Engineer: The target is a ubiquitin-like domain-containing protein from Stentor coeruleus, with this sequence: MEIRIQPSEYFMSDPFTISVPYTETLENTFYTITLTLNNYQVKEMNLFYKGRKLGPMNAKLNTFGLSDGETVELRKASSSCCVLI

The starting nanobody, numbered sequentially along its chain, is: QVQLVESGGGLVQAGGSLRLSCVVSGSTFGVIGVGWYRQAPGKQRELVAAISDGDITIYVDSVKGRFTISKDNAKKTVYLQMNSLKPEDTADYFCNLKRKGPVIESVWGQGTQVTVSS

The two are predicted to dock like this:
Amino acid sequence: MEIRIQPSEYFMSDPFTISVPYTETLENTFYTITLTLNNYQVKEMNLFYKGRKLGPMNAKLNTFGLSDGETVELRKASSSCCVLI
Amino acid sequence: QVQLVESGGGLVQAGGSLRLSCVVSGSTFGVIGVGWYRQAPGKQRELVAAISDGDITIYVDSVKGRFTISKDNAKKTVYLQMNSLKPEDTADYFCNLKRKGPVIESVWGQGTQVTVSS
């Protein structure tokens, strides 16, 4: 399955395509994305499909209704900027 | 300690082919994968292709269908087969290894130059 990743401006990256098994986990998909994006951590990343945040991390990609050639958005994880005490 | 050594660069005519090699030495514990990046003069270093430890491949649109990334685990080597080369492919090519740690760690090679003449 080929999925197009559309990064938000935070990641300073053009769109790219990953080729993953339908049964790949969300967690491993995030690690694969880090091969494209320098100096970013998995905890900084969320994936959205049709406006819905994908999760949990151990879920397989085939549970999200993704099709070959679909676009998912890579967005900055908003909780990483919560009040720091 | 991990080290990366690139080889296989050179001068080639447009339409030609080259195969780059990235030899990984040292510990491979926690490896996420290896990527090939390139940097033309005055430009930022950009991804070309990557291969994960689980054999997942990534290609940027400009090289898809022309370049193939692969690995040989026995030789600890990652290859970039570059076909149908164009002058715009001219750059320094670097391999990069990412691995898990307290933060994700990157290790870079020293690079190998690819020059495509028209």

Analyst: All structures and changes in binding here come from structure prediction, not from measurement.

Engineer: With the starting nanobody as the template, what does Ser52→Val do? This CDR2 serine only grazes the target's Thr32 and Leu35.

Analyst: The modelled interaction gets much weaker, and the nanobody has no reliable placement. Valine adds a branch and removes a hydroxyl, so the site may need a polar group or have little room.

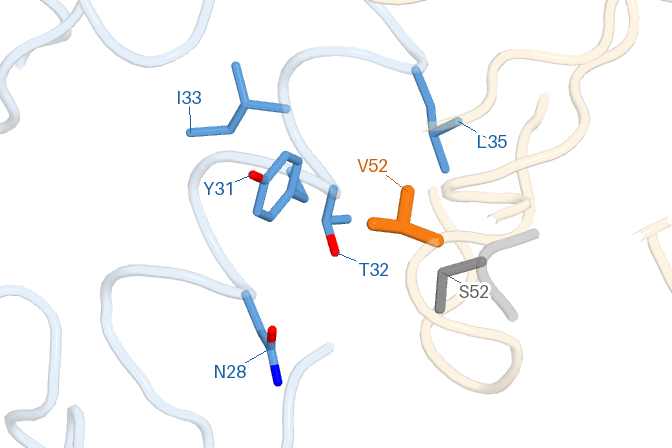
Ser52→Val laid onto the template's pose near target Tyr31, Thr32 and Leu35, with the old side chain gray, the new one orange and target residues blue. Throughout, dashed lines are the polar contacts of just the one model drawn; the text counts only contacts that most of the models share.

Engineer: What about Ile32→Met in CDR1, where the isoleucine rests against Tyr31 and Leu35 on the target's helix?

Analyst: That weakens the modelled interaction, leaving the binding position uncertain. Methionine is also hydrophobic, but its longer, more flexible chain may fit less well in these surroundings.

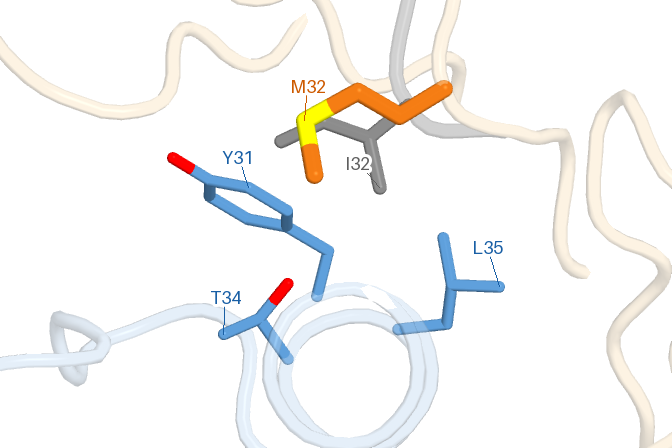
Ile32→Met beside target Tyr31, Thr34 and Leu35.

Engineer: Ala50 in CDR2 also touches the target's Leu35. How does Ala50→Leu fare?

Analyst: The predicted interaction is weaker here too. With no dependable pose to inspect, I can only suggest that the template's current packing does not accommodate the extra bulk.

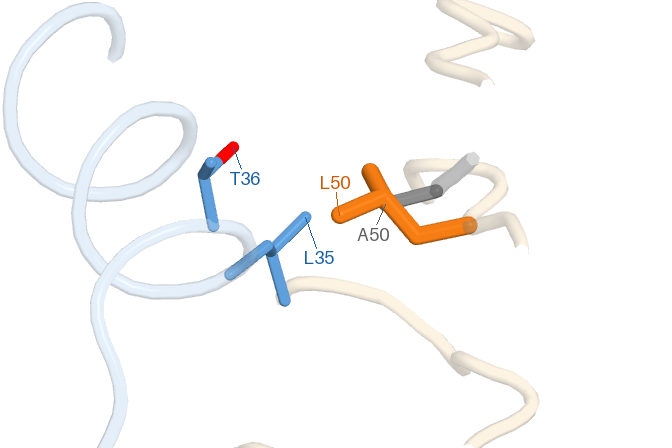
Ala50→Leu near target Leu35 and Thr36.

Engineer: Suppose we pair Ile58→Val with Val103→Pro. Ile58 in CDR2 lies against target Ile18 and Thr32, while Val103 in CDR3 just brushes target Gln41.

Analyst: The modelled interaction is about the same, so the template stays. Val58 meets the target's Phe16, Ile18 and Thr36, and Pro103 remains at the margin. One set of hydrophobic contacts seems to substitute for another.

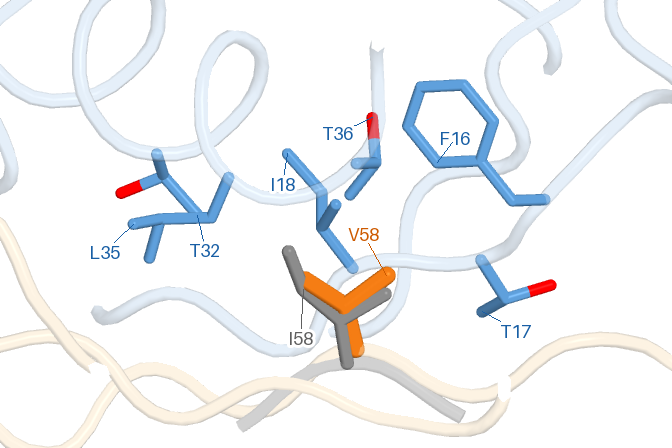
Ile58→Val among target Phe16, Ile18, Thr32 and Thr36.

Engineer: Now take Ser52→Arg, Ile58→Thr, Lys100→Gln and Ile104→Asn together. Besides the CDR2 contacts we discussed, Lys100 in CDR3 leans on target Tyr31. Ile104 touches target Tyr31, Thr34 and Gln41, and its backbone hydrogen-bonds to Gln41.

Analyst: This design has a weaker modelled interaction and no settled pose. Replacing both isoleucines with polar residues could cost packing, and arginine could crowd position 52, but the effects cannot be separated.

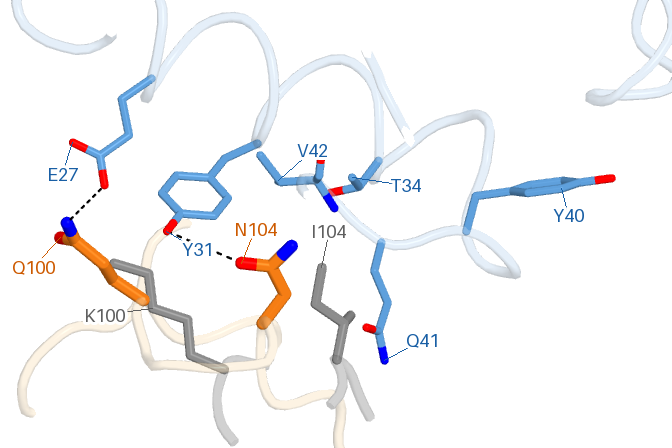
Ile104→Asn and Lys100→Gln near target Tyr31, Thr34 and Gln41.

Engineer: What happens with Ser52→Thr, at the serine that skims target Thr32 and Leu35?

Analyst: The predicted interaction holds steady, and the template keeps serine. Thr52 makes fuller contact with both target residues. Threonine is shaped much like valine but retains a hydroxyl, which suggests that valine's problem was the missing polar group more than its size.

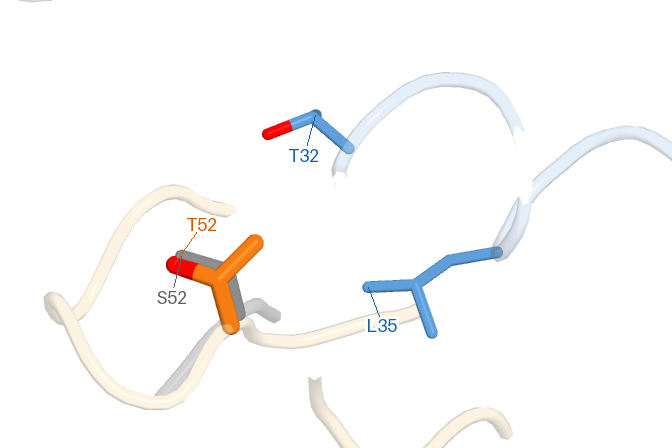
Ser52→Thr beside target Thr32 and Leu35.

Engineer: Consider Ile32→Phe, Ile51→Val, Ile56→Val and Val103→Lys. On the target, Ile32 contacts Tyr31 and Leu35, while Ile51 and Val103 hardly reach Leu35 and Gln41, respectively. Ile56 in CDR2 covers target Val20, Pro21, Glu24 and Thr32.

Analyst: There is little change in the modelled interaction, and none of these is kept. Phe32 preserves the helix contacts, and Val51 and Lys103 stay peripheral. Val56 retains only target Val20, while the nanobody's Ile58 picks up target Leu35. Either the lost packing matters little or the other changes offset it.

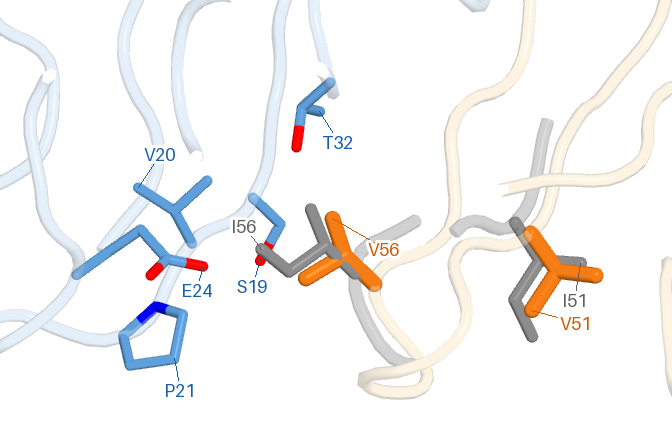
Ile56→Val and Ile51→Val, with target Val20, Pro21, Glu24 and Thr32.

Engineer: How about Val103→Tyr with Ile104→Gln? Val103 is at the fringe, while Ile104 sits against target Tyr31, Thr34 and Gln41.

Analyst: The modelled interaction gets weaker, with no trustworthy pose. Position 103 has tolerated proline and lysine in other combinations, so I suspect the loss of Ile104's packing, although the bulky tyrosine could contribute.

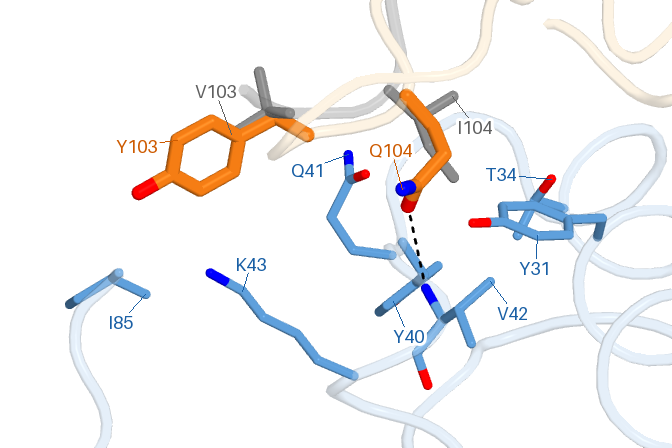
Ile104→Gln and Val103→Tyr near target Tyr31, Thr34 and Gln41.

Engineer: And Ile58→Val by itself, shortening the side chain that meets target Ile18 and Thr32?

Analyst: It leaves the predicted interaction essentially unchanged, and the template stands. Val58 now makes only a glancing contact with target Thr36. Apparently this template does not depend on isoleucine's extra reach.

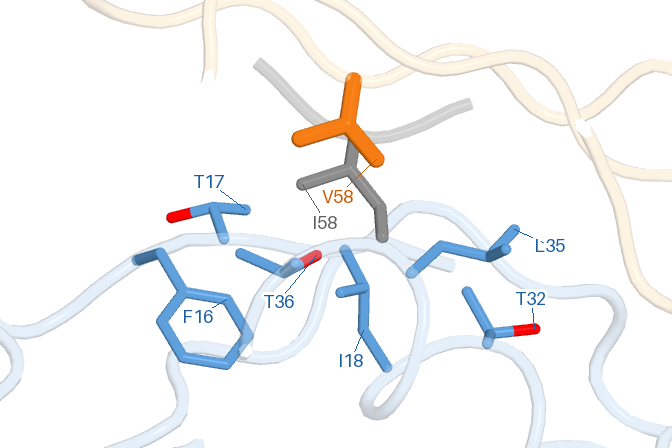
Ile58→Val on its own, with target Ile18, Thr32 and Thr36.

Engineer: What if Ile32→Met, Ala50→Leu and Ile58→Val are combined with Ile104→Arg? The original residues touch the target's helix around Tyr31 to Leu35, with Ile58 also reaching Ile18 and Ile104 reaching Gln41.

Analyst: The modelled interaction gets stronger, and this design becomes the template. Met32 lies against target Tyr31 and Leu35, Leu50 against Leu35, and Val58 against Phe16 and Ile18. Arg104 hydrogen-bonds to both the side chain and backbone of target Thr34. The nanobody's Asp61 and Lys64 gain contacts with target Pro15 and Thr17. Meanwhile, its Tyr37 loses a hydrogen bond to the backbone of target Leu35, and Lys98 and Lys100 lose their packing against target Thr34 and Tyr31.

Met32 and Leu50 were each unfavorable alone and Val58 was neutral, so the mutations seem to depend on one another. The smaller Val58 may make room for Leu50, and Arg104 may anchor the helix, but no design isolates the arginine.

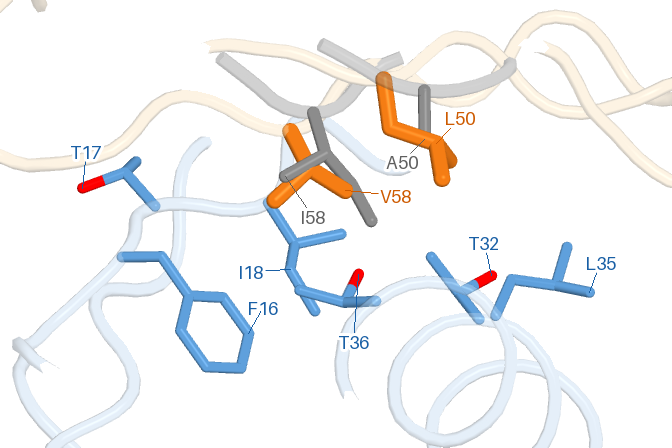
Ile58→Val and Ala50→Leu near target Phe16, Ile18, Leu35 and Thr36.

Engineer: In this template, Ile56 contacts target Val20 and Thr32, and Val58 contacts Phe16 and Ile18. What do Ile56→Tyr and Val58→Lys do?

Analyst: They make the modelled interaction far weaker, and the nanobody docks differently. Tyr56 moves to target Glu9 and Tyr10. Lys58 lies against target Tyr10 and Tyr40, hydrogen-bonds to the backbone of Asn39 and forms a salt bridge with Glu44. A charge probably suits the original hydrophobic patch poorly, though the larger tyrosine may also be responsible.

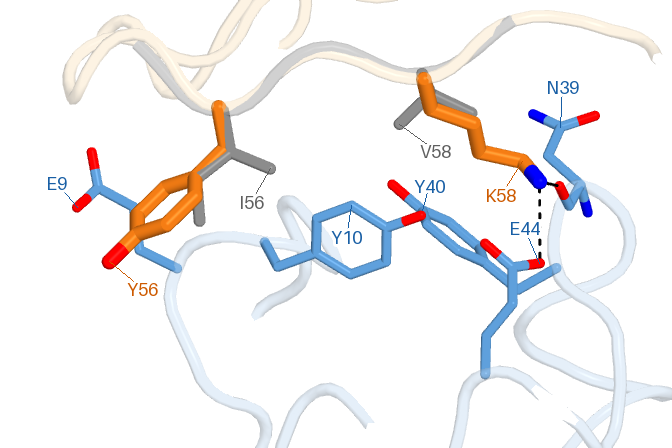
Val58→Lys and Ile56→Tyr, with the old binder laid onto the new pose, near target Glu9, Tyr10, Asn39, Tyr40 and Glu44.

Engineer: What about Gly30→Asn in CDR1? The glycine has no consistent contact with the target.

Analyst: The predicted interaction stays about level, and the mutation is dropped. Asn30 finds no steady partner either, presumably because it is too far from the target.

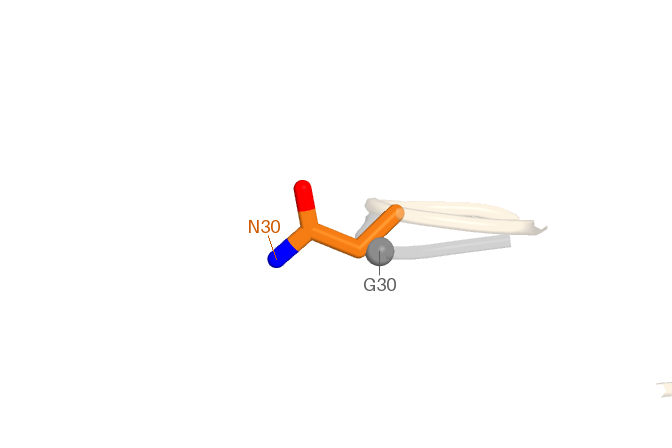
Gly30→Asn, with no target residue close enough to draw.

Engineer: Next comes Tyr59→Trp with Pro102→Tyr. Tyr59 in CDR2 forms a backbone-to-backbone hydrogen bond with target Thr17, and Pro102 in CDR3 has no lasting contact.

Analyst: The pair strengthens the modelled interaction, and both enter the template. Trp59 keeps the backbone bond and spreads its ring over target Glu2, Thr17 and Ser19. Tyr102 stays clear of the target. The nanobody's Asp53 gains a hydrogen bond to target Tyr31, while Asp61 and Lys64 lose their recent contacts and Lys98 loses a hydrogen bond to target Asn38. Tryptophan's broader cover of the strands is a plausible explanation, but Tyr102 could act indirectly through loop shape.

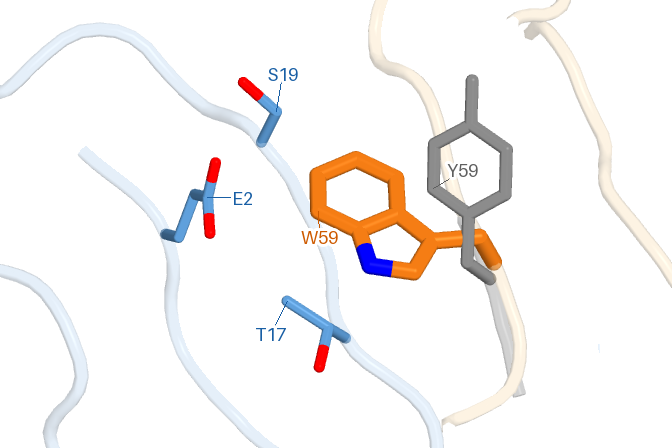
Tyr59→Trp beside target Glu2, Thr17 and Ser19.

Engineer: How do Asp53→Glu and Val58→Ile fare together? Asp53 in CDR2 touches and hydrogen-bonds to target Tyr31, and Val58 sits on target Phe16 and Ile18.

Analyst: The modelled interaction weakens sharply. Glu53 has no stable target contact, and the nanobody's Lys98 comes away from target Asn38. Ile58 keeps valine's partners and adds target Thr32 and Thr36. Either the lost hydrogen bond or crowding at position 58 could be the cause.

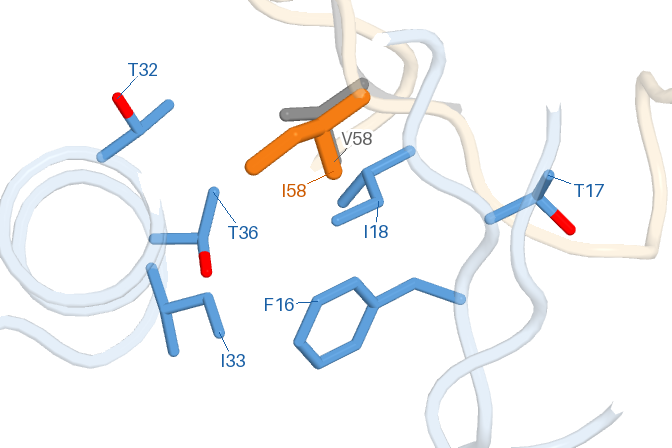
Val58→Ile among target Phe16, Ile18, Thr32 and Thr36.

Engineer: What does Ile56→Asn do? The isoleucine currently rests against target Val20, Glu24 and Thr32.

Analyst: It gives a stronger modelled interaction, so Asn56 joins the template. The asparagine still touches target Val20 and Thr32, and now hydrogen-bonds to Glu24 and Thr32. This site is partly polar, and a compact amide can probably satisfy groups that isoleucine could only cover. As the sole mutation, it accounts for the predicted gain.

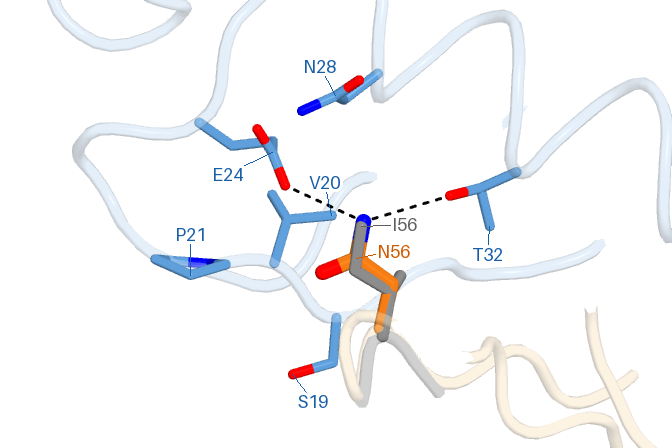
Ile56→Asn near target Val20, Glu24 and Thr32.

Engineer: And Val58→Ile alone, where the valine meets target Phe16 and Ile18?

Analyst: The predicted interaction is much weaker. Ile58 again adds target Thr32 and Thr36, so more contact does not guarantee a better fit, and the earlier drop need not have come from Glu53. Isoleucine and valine were interchangeable in the starting nanobody. Perhaps Leu50 and the other retained mutations leave less room, though the contacts alone do not establish that.

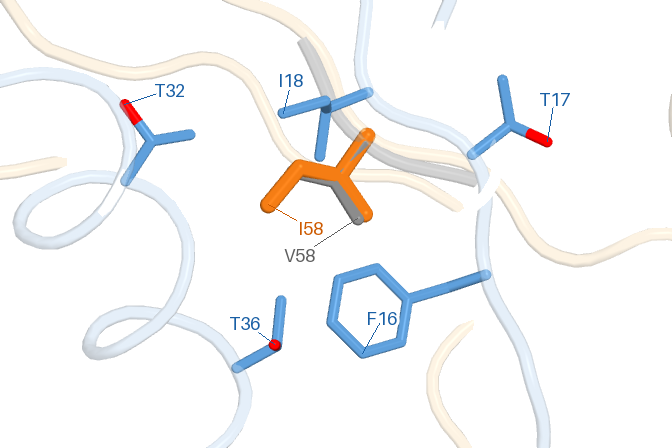
Val58→Ile on its own, with target Phe16, Ile18, Thr32 and Thr36.

Engineer: What about Gly33→Lys with Thr57→Val? Gly33 in CDR1 scarcely touches target Leu35, and Thr57 in CDR2 pairs its backbone with that of target Ser19.

Analyst: The modelled interaction gets weaker, so neither is adopted. Val57 preserves the backbone hydrogen bond, and Lys33 presses against target Leu35. The nanobody's Leu50 shifts from target Leu35 to Thr36, Lys98 loses Leu35, and Asn56 loses its packing against Val20. Its Lys64 gains a salt bridge with target Glu2, but its Glu46 approaches the like-charged target Asp14. The lysine may displace useful packing, although Val57 cannot be ruled out.

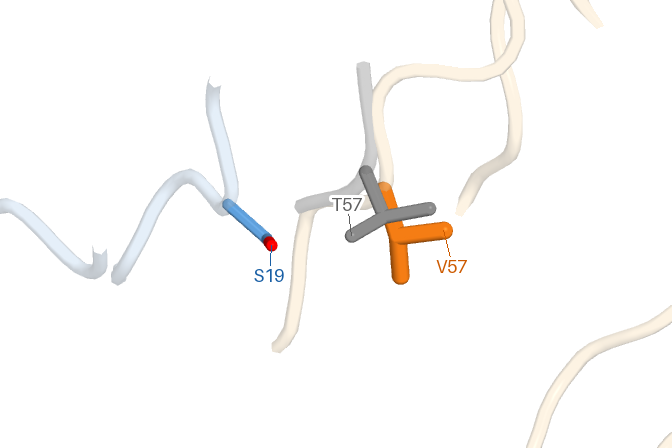
Thr57→Val beside target Ser19.

Engineer: Which design comes out best overall?

Analyst: The template carrying Ile32→Met, Ala50→Leu, Ile56→Asn, Ile58→Val, Tyr59→Trp, Pro102→Tyr and Ile104→Arg. Its modelled interaction is far stronger than the starting nanobody's, and its interface is predicted with confidence. The sequence is: QVQLVESGGGLVQAGGSLRLSCVVSGSTFGVMGVGWYRQAPGKQRELVALISDGDNTVWVDSVKGRFTISKDNAKKTVYLQMNSLKPEDTADYFCNLKRKGYVRESVWGQGTQVTVSS

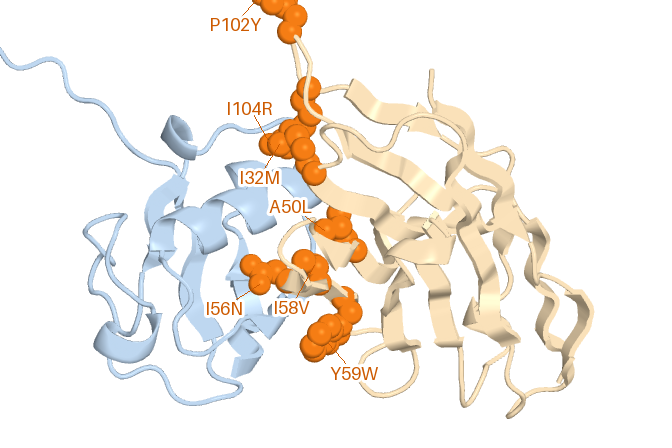
The whole final complex, with the target pale blue, the binder pale orange and side chains that differ from the start as orange spheres.

Engineer: So what does this target want from a binder?

Analyst: The predictions favor gripping its helix and neighboring strand together. On the helix, the binder's Met32 and Leu50 supply hydrophobic packing around target Leu35, supported by Lys98, while Leu47 meets Thr36. Polar groups complete that grip: Asp53 hydrogen-bonds to target Tyr31, and Arg104 to Thr34 and Asn38. Along the strand, binder positions 57 and 59 pair their backbones with target Ser19 and Thr17, with a broad aromatic at 59, and nearby Asp61 forms a salt bridge with target Arg4.

Between helix and strand, the predictions favor a compact hydrogen-bonding residue at binder position 56 and a small hydrophobic one at 58. They argue against removing the hydroxyl at 52, enlarging Val58 in this setting, or introducing Met32 or Leu50 alone. Designs with a lysine at 33 or 58 also fare worse, though each carries another mutation. Above all, they favor choosing the side chains around the helix as a set, since each one's fit appears to depend on its neighbors.